The target is an actinobacterial-type integration host factor from the Terrabacteria group. Every structure and binding effect described here comes from computation, and none from experiment.

Target sequence: MPAPTMTPEQRQAALDKAREVRSKRSELTKKIQMDVKKPVDVLKHVDDPIVGRMKVKTFINAVPGYGKVKAEKLMDELGIQESRRLQGLGSRQMEGLKNALK

Starting binder: MARRRWRRVRSRRDLKDFFYVMAVLEVLRRKVERSKRRRSRRMRRIRRTIEEMLRYVRRGYVNPAAPDEVVDLSDEL

In silico complex, binder last:
């Protein structure tokens, strides 16, 4: 059985959506990096897929002062797996993350 | 990804995910092929992941995790 065939319109719609998700996520991380949005305030919105589907590692690396080594250390201390997304954090992990990023 | 199951496209929502993942993977594959660092360990890993996902998608399969994975791959490139 051949796979479903994508029309040019379906292809363009898919690419437009991918661009939108990337753009919104980039805008969010830039606001965190520029200290326009506080990390703990962003964490209040994990029910928003733009936030909740972001990897924890990516989120921490956007925080001023958190480079690769420091982000990895924090995740290890909190028992957060490298592949974990913000929406997948347990309550203890989320509380620990909020406390570290105050 | 290894914990998630690829399955045959069945629903209208599956079709939306299928087209999204397919379209993005084709763009990402071209970006990897044109990268000056395409032979690096990191780019080879990314290429393998893209090719693995394409093998399933081209056969008419979807994976609930795939839409998020292609966004992550796009961010790595």
């Amino acid at each position: 059985m051949p796979a479903p065939t994508m029309t040019p319109e379906q292809r363009q719609a898919a690419l437009d959506k991918a661009r939108e998700v990337r753009s919104k996520r980039s805008e969010l991380t830039k606001k965190i990096q520029m200290d326009v949005k506080k990390p703990v305030d962003v964490l209040k919105h994990v029910d928003d897929p733009i936030v909740g589907r972001m990897k924890v590692k990516t989120f921490i690396n956007a925080v001023p002062g958190y480079g690769k080594v420091k982000a990895e250390k924090l995740m290890d201390e909190l028992g957060i797996q490298e592949s974990r997304r913000l929406q997948g954090l347990g309550s203890r992990q989320m509380e620990g993350l909020k406390n570290a990023l105050k | 990804m290894a914990r998630r199951r690829w399955r045959r496209v069945r629903s209208r929502r599956d079709l939306k995910d299928f087209f999204y993942v397919m379209a993005v993977l084709e763009v990402l594959r071209r970006k990897v092929e044109r990268s000056k660092r395409r032979r690096s360990r990191r780019m080879r890993r990314i290429r393998r992941t893209i090719e693995e996902m394409l093998r399933y998608v081209r056969r008419g399969y979807v994976n609930p995790a795939a839409p998020d994975e292609v966004v992550d791959l796009s961010d790595e490139l």

The binder's first helix lies along the target's N-terminal loop and the helix that follows. Binder V9, L15, F18 and F19 gather around target P4, while F19, M22 and A23 meet target M6. Binder Y20 covers target A14, K17 and A18, and V27 touches target L15. Binder R30 and K31 sit near like charges, target R11 and R22.

The binder's third helix faces a basic surface. Its D68, E69 and D72 lie against target R53, K55 and R85, its V71 touches target V21, and its S74 hydrogen-bonds to target R22. All swaps below are in the binder.

## Mutant 1

A23->N, V24->W and G60->F together rank far lower than the start. No reliable pose emerges. A23 sits against target M6 and L15, where a polar amide may fit poorly, and the other swaps add large rings at the interface's edge.

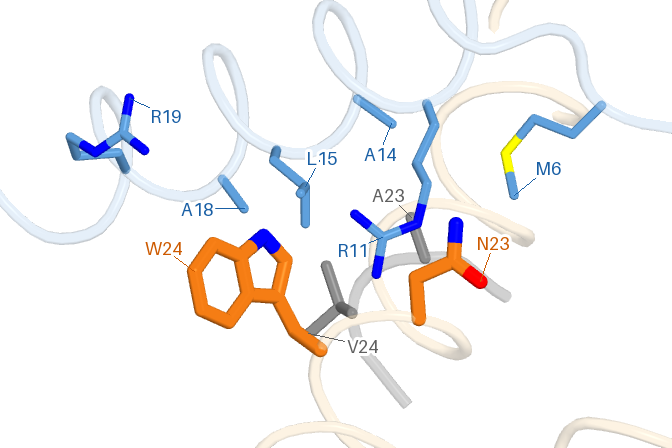
A23->N and V24->W are overlaid on the earlier pose near target M6, L15 and A18, with old side chains gray, new ones orange and target residues blue. Each close-up shows one of several predicted models, with close polar atoms joined by dashes; the description keeps to bonds found in a majority of the models.

## Mutant 2

F18->H, F19->A and A23->L are predicted to be very damaging, and the binder's placement becomes uncertain. Alanine gives up the ring that spans target P4, T5, M6 and Q10. Histidine makes the contact with P4 more polar, and leucine may crowd target M6 and L15.

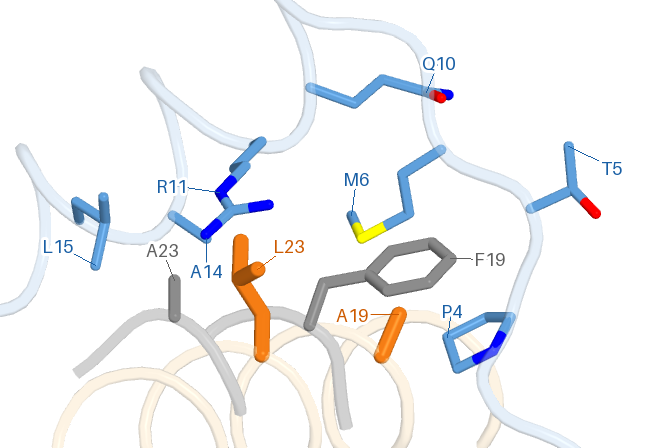
F19->A and A23->L are shown with target P4, M6, Q10 and L15.

## Mutant 3

Y20->F with D68->Q is computed to be strongly unfavorable. Without a dependable pose, the cause is a matter of inference. Position 20 loses its hydroxyl beside target K17, and position 68 loses a negative charge that suits target R53 and R85.

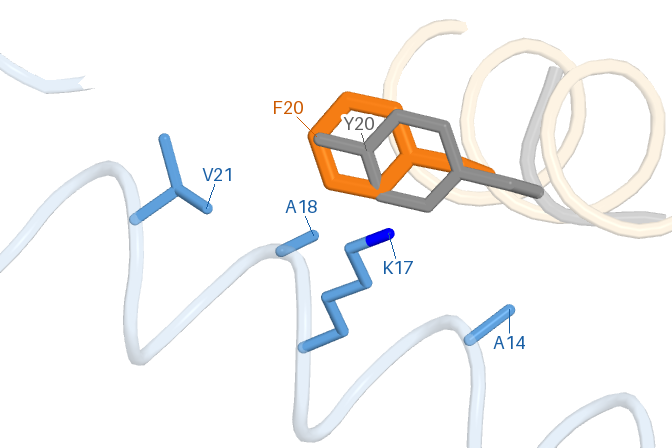
Y20->F is shown beside target A14, K17, A18 and V21.

## Mutant 4

For V9->A, F19->Y and S74->Q, the predicted effect is sharply negative, with no settled complex. Alanine offers target P4 less surface, tyrosine adds a hydroxyl by the target's N-terminal loop, and glutamine may overreach serine's hydrogen bond to target R22.

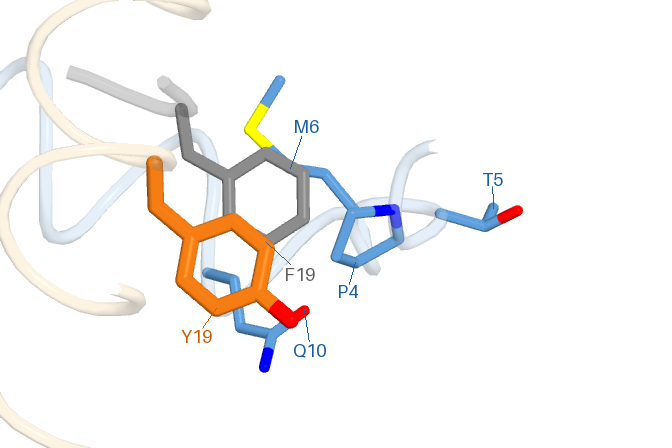
F19->Y is shown with target P4, T5, M6 and Q10.

## Mutant 5

M22->Y, V24->T and E69->H rank lower than the start. The pose is again uncertain. A rigid ring replaces a flexible chain against target M6, threonine adds polarity near target L15 and A18, and histidine is unlikely to keep E69's salt bridge to target R85.

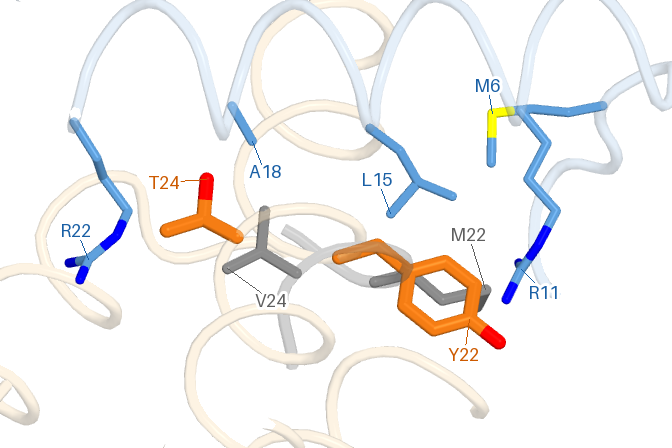
M22->Y and V24->T are shown near target M6, L15 and A18.

## Mutant 6

V24->W and G60->Q are predicted to diminish binding greatly. V24 only grazes target L15 and A18, as G60 does target A3 and P4, yet no convincing pose survives. Tryptophan may be too bulky, or the binder's loop may need glycine's flexibility.

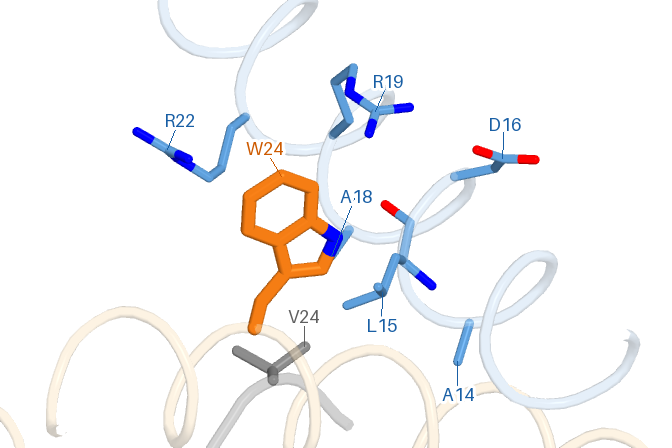
V24->W is overlaid on the earlier pose near target L15, A18 and R19.

## Mutant 7

Pairing F19->L with Y20->F is computed to be highly unfavorable and leaves the docking unresolved. Leucine stays hydrophobic but lacks the flat face that F19 lays on target P4 through Q10. Its effect cannot be separated from the hydroxyl lost near target K17.

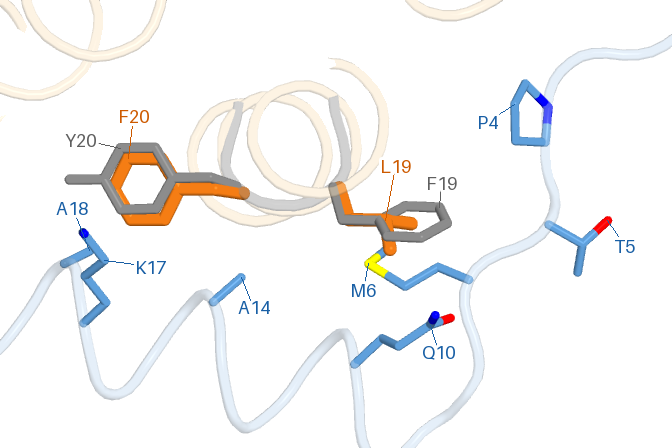
F19->L and Y20->F are overlaid on the earlier pose by target P4, M6, A14 and K17.

## Mutant 8

F18->Y and F19->Y rank far below the start. Both original rings touch target P4, and each swap adds only a hydroxyl. The old contacts do not explain why no trustworthy pose is found.

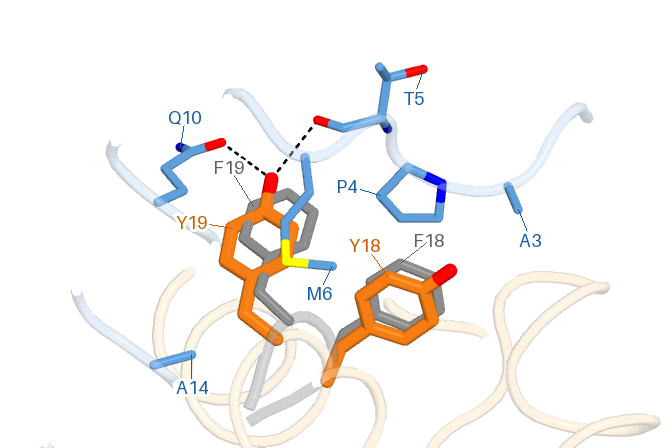
F18->Y and F19->Y are shown around target P4, T5 and M6.

## Mutant 9

The predicted effect of F19->L plus D68->E is strongly negative, with no well-defined pose. Position 19 again loses its ring beside target M6. Glutamate keeps the charge near target R53 and R85 but holds it farther out, so shape or reach may be at fault.

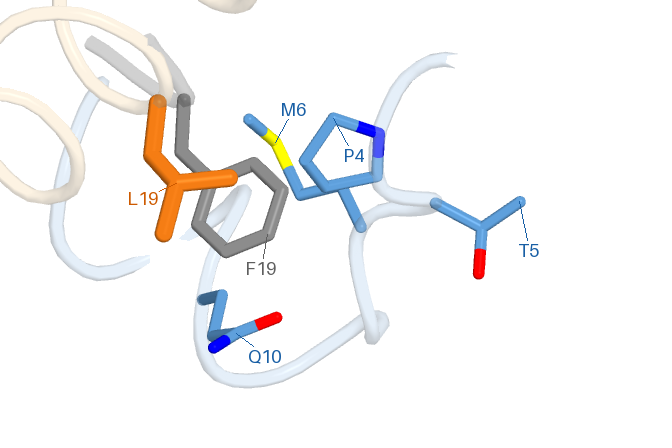
F19->L is shown against target P4, T5, M6 and Q10.

## Mutant 10

K31->D with R58->W is predicted to be severely damaging. Aspartate should relieve the repulsion from target R22, and R58 merely brushes target A3, so the contacts offer little explanation for the loss of a reliable pose. Either swap might disturb the binder's own helices.

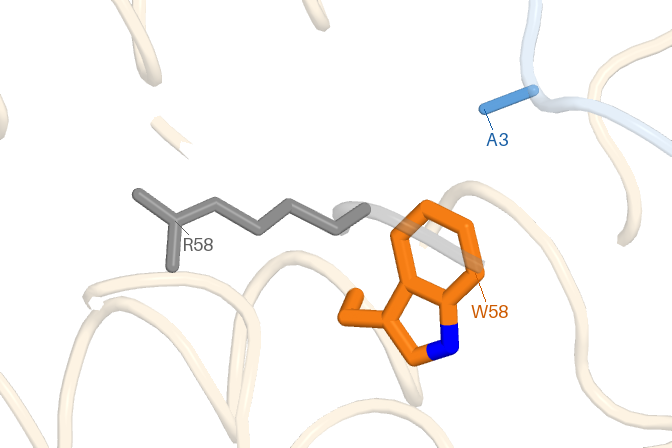
R58->W is overlaid on the earlier pose beside target A3.

## Mutant 11

F19->Y and R30->E are predicted to diminish binding. Y19 keeps the old ring's contacts and adds a hydrogen bond to the backbone of target T5. E30 ends the like-charge encounter with target R11 but finds no lasting partner. These apparently helpful changes do not account for the drop.

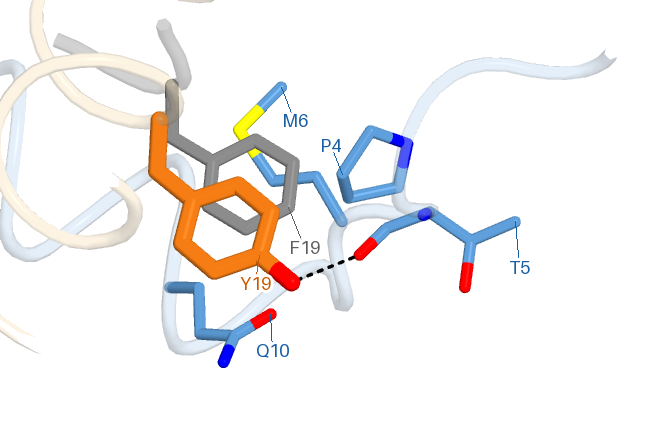
F19->Y is shown alongside target P4, T5, M6 and Q10.

## Mutant 12

Combining F19->Y with S74->I ranks lower than the start. Y19 again bonds to the target's T5 backbone, and binder K31 no longer sits close to target R22. Isoleucine still touches R22 but cannot make serine's side-chain hydrogen bond, a possible cost.

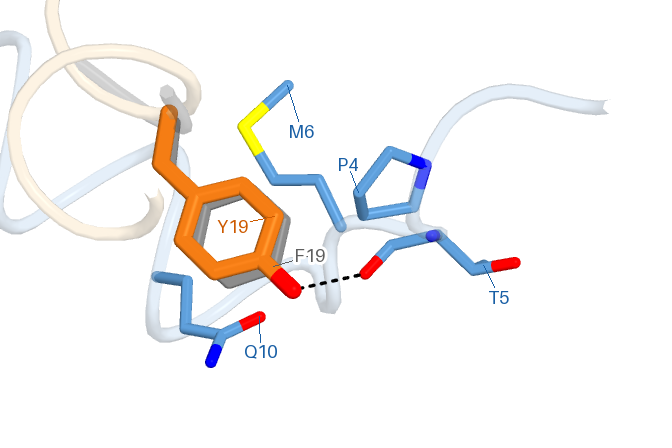
F19->Y is shown next to target T5, with P4, M6 and Q10.

## Mutant 13

V9->I and M22->K are predicted to boost binding greatly, and this becomes the running best. The partners are unchanged, with I9 on target P4 and K22 on target M6, so contacts alone do not explain the gain. Isoleucine may cover the proline more fully, while lysine may lay its hydrocarbon stem on M6 and leave its charge in water.

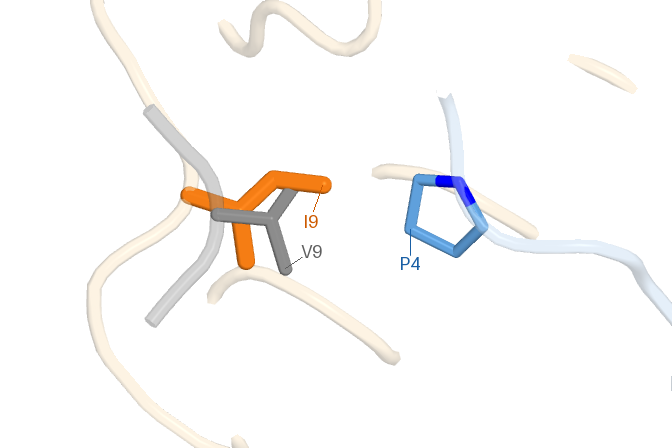
V9->I is shown beside target P4.

## Mutant 14

G60->L and S74->K are computed to be very unfavorable against the new running best, with no credible pose. Leucine replaces the loop glycine near target A3 and P4, and lysine brings a positive charge up to target R22, where repulsion is plausible.

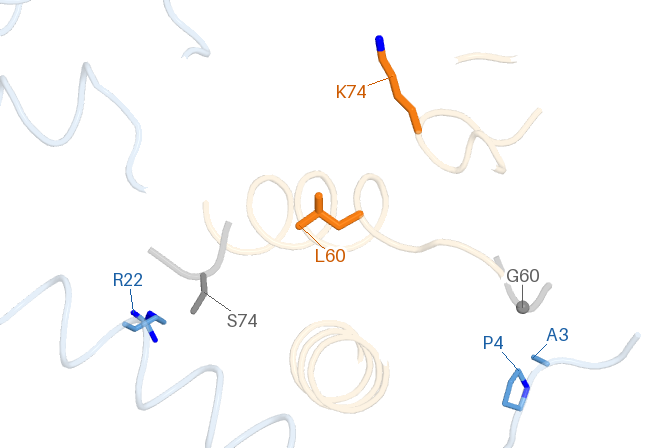
G60->L and S74->K are overlaid on the earlier pose with target A3, P4 and R22.

## Mutant 15

F19->Y with Y20->I is predicted to be advantageous, and both swaps are carried forward. Y19 bonds to the target's T5 backbone and touches M6 and Q10, though no longer P4. The smaller I20 keeps target A14 and K17 but releases A18.

Elsewhere, binder D68 gains salt bridges to target R25 and R53, and V71 reaches target R22, while S74 loses its hydrogen bond. Less bulk at position 20 may let the third helix settle differently. Y19 also appears in mutants that rank lower, so its value may depend on the surrounding residues.

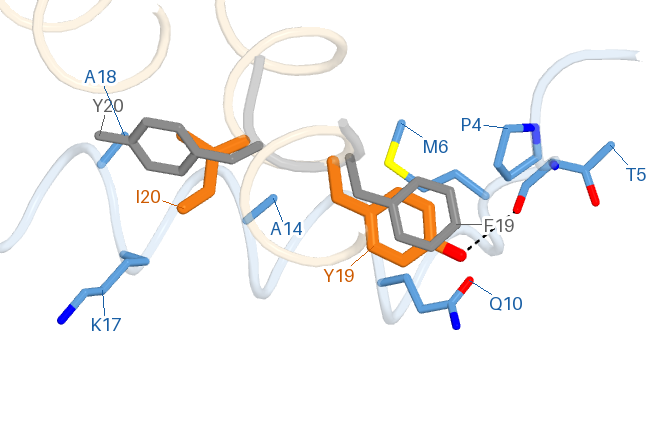
F19->Y and Y20->I are shown with target T5, M6, Q10, A14 and K17.

## Mutant 16

V27->I and D72->T rank far lower than the running best. I27 still touches target L15, and binder S74 regains its hydrogen bond to target R22. However, T72 makes no steady contact where aspartate formed salt bridges to target K55 and R85, which makes the lost charge the likelier cause.

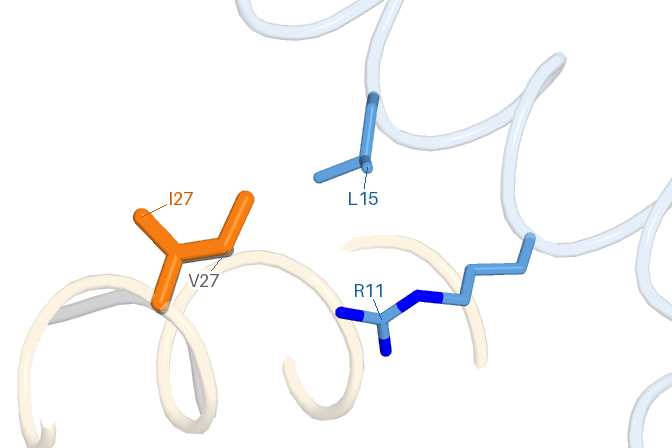
V27->I is shown near target R11 and L15.

## Mutant 17

For F18->Y, E52->L and V71->I the predicted effect is positive, and all three join the running best. Y18 stays on target P4, and position 52 has no steady target contact before or after. I71 extends valine's contact with target R22 to include A18 and V21, plausibly filling space beside I20. Binder R13 and K31 also cease to lie near the like charges of target R53 and R22. No single swap can be given the credit.

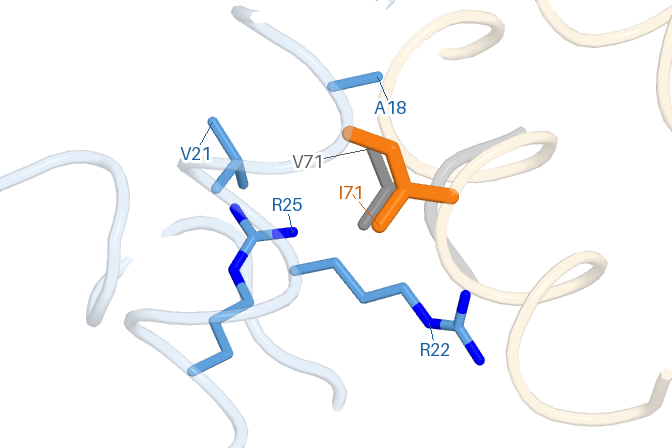
V71->I is shown among target A18, V21, R22 and R25.

## Mutant 18

D68->R and I71->G are predicted to weaken binding drastically, leaving no dependable pose. Arginine reverses the charge that paired with target R25 and R53. Glycine strips the side chain from target A18, V21 and R22 and may loosen the binder's helix.

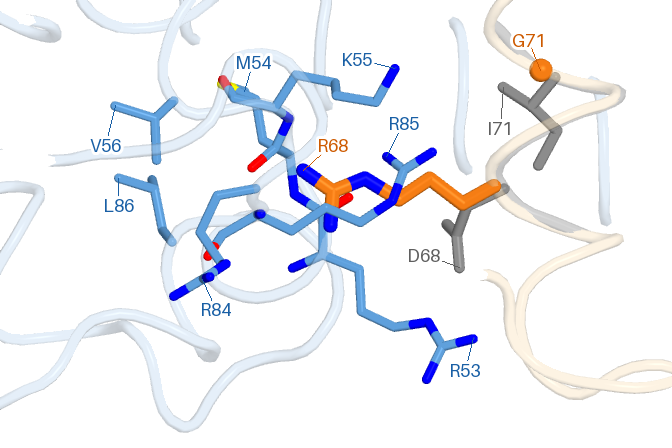
D68->R and I71->G are overlaid on the earlier pose near target R53, K55 and R85.

## Mutant 19

R59->P with D72->K is computed to be strongly unfavorable, and the complex is poorly defined. Lysine replaces the salt bridge to target R85 with likely repulsion. R59 only skims target M1 and A3, but proline could distort the end of the binder's second helix.

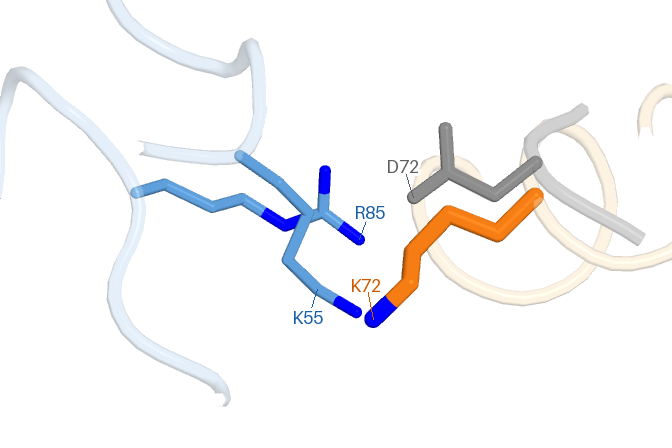
D72->K is overlaid on the earlier pose beside target K55 and R85.

## The resulting design

The overall best is mutant 17, which carries V9->I, F18->Y, F19->Y, Y20->I, M22->K, E52->L and V71->I. It ranks far higher than the start, and its interface is predicted with confidence.

Final binder: MARRRWRRIRSRRDLKDYYIVKAVLEVLRRKVERSKRRRSRRMRRIRRTIELMLRYVRRGYVNPAAPDEVIDLSDEL

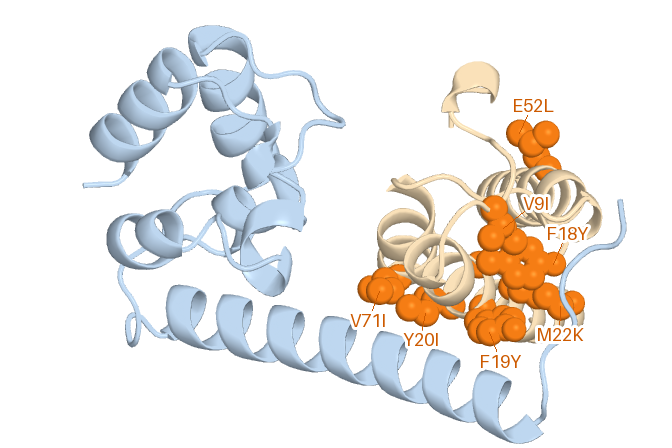
The whole final complex shows the target in pale blue and the binder in pale orange, with side chains that differ from the start as orange spheres.

## What this target wants

The predictions favor nonpolar cover for the target's N-terminal region. Binder I9, L15 and Y18 surround target P4, while K22's stem and the small A23 meet target M6. Position 19 appears to need an aromatic ring, and tyrosine there can also bond to the T5 backbone. Along the target's helix, the preferred design uses branched aliphatic residues: I20 on A14 and K17, V27 on L15, and I71 on A18, V21 and R22.

The target's arginines are predicted to suit acidic partners. Binder D68 pairs with R25 and R53, E69 and D72 with R85, E26 with R11, and D75 with R22. Binder S74 and P64 add backbone hydrogen bonds to target R22 and R53.

The predictions argue against neutralizing or reversing the charges at binder positions 68, 69 and 72, losing the ring at 19, or enlarging A23, V24, G60 or S74. Adding acids at 30 or 31 brings no computed gain in the combinations tried. Because every mutant combines swaps, these preferences for individual positions remain inferences.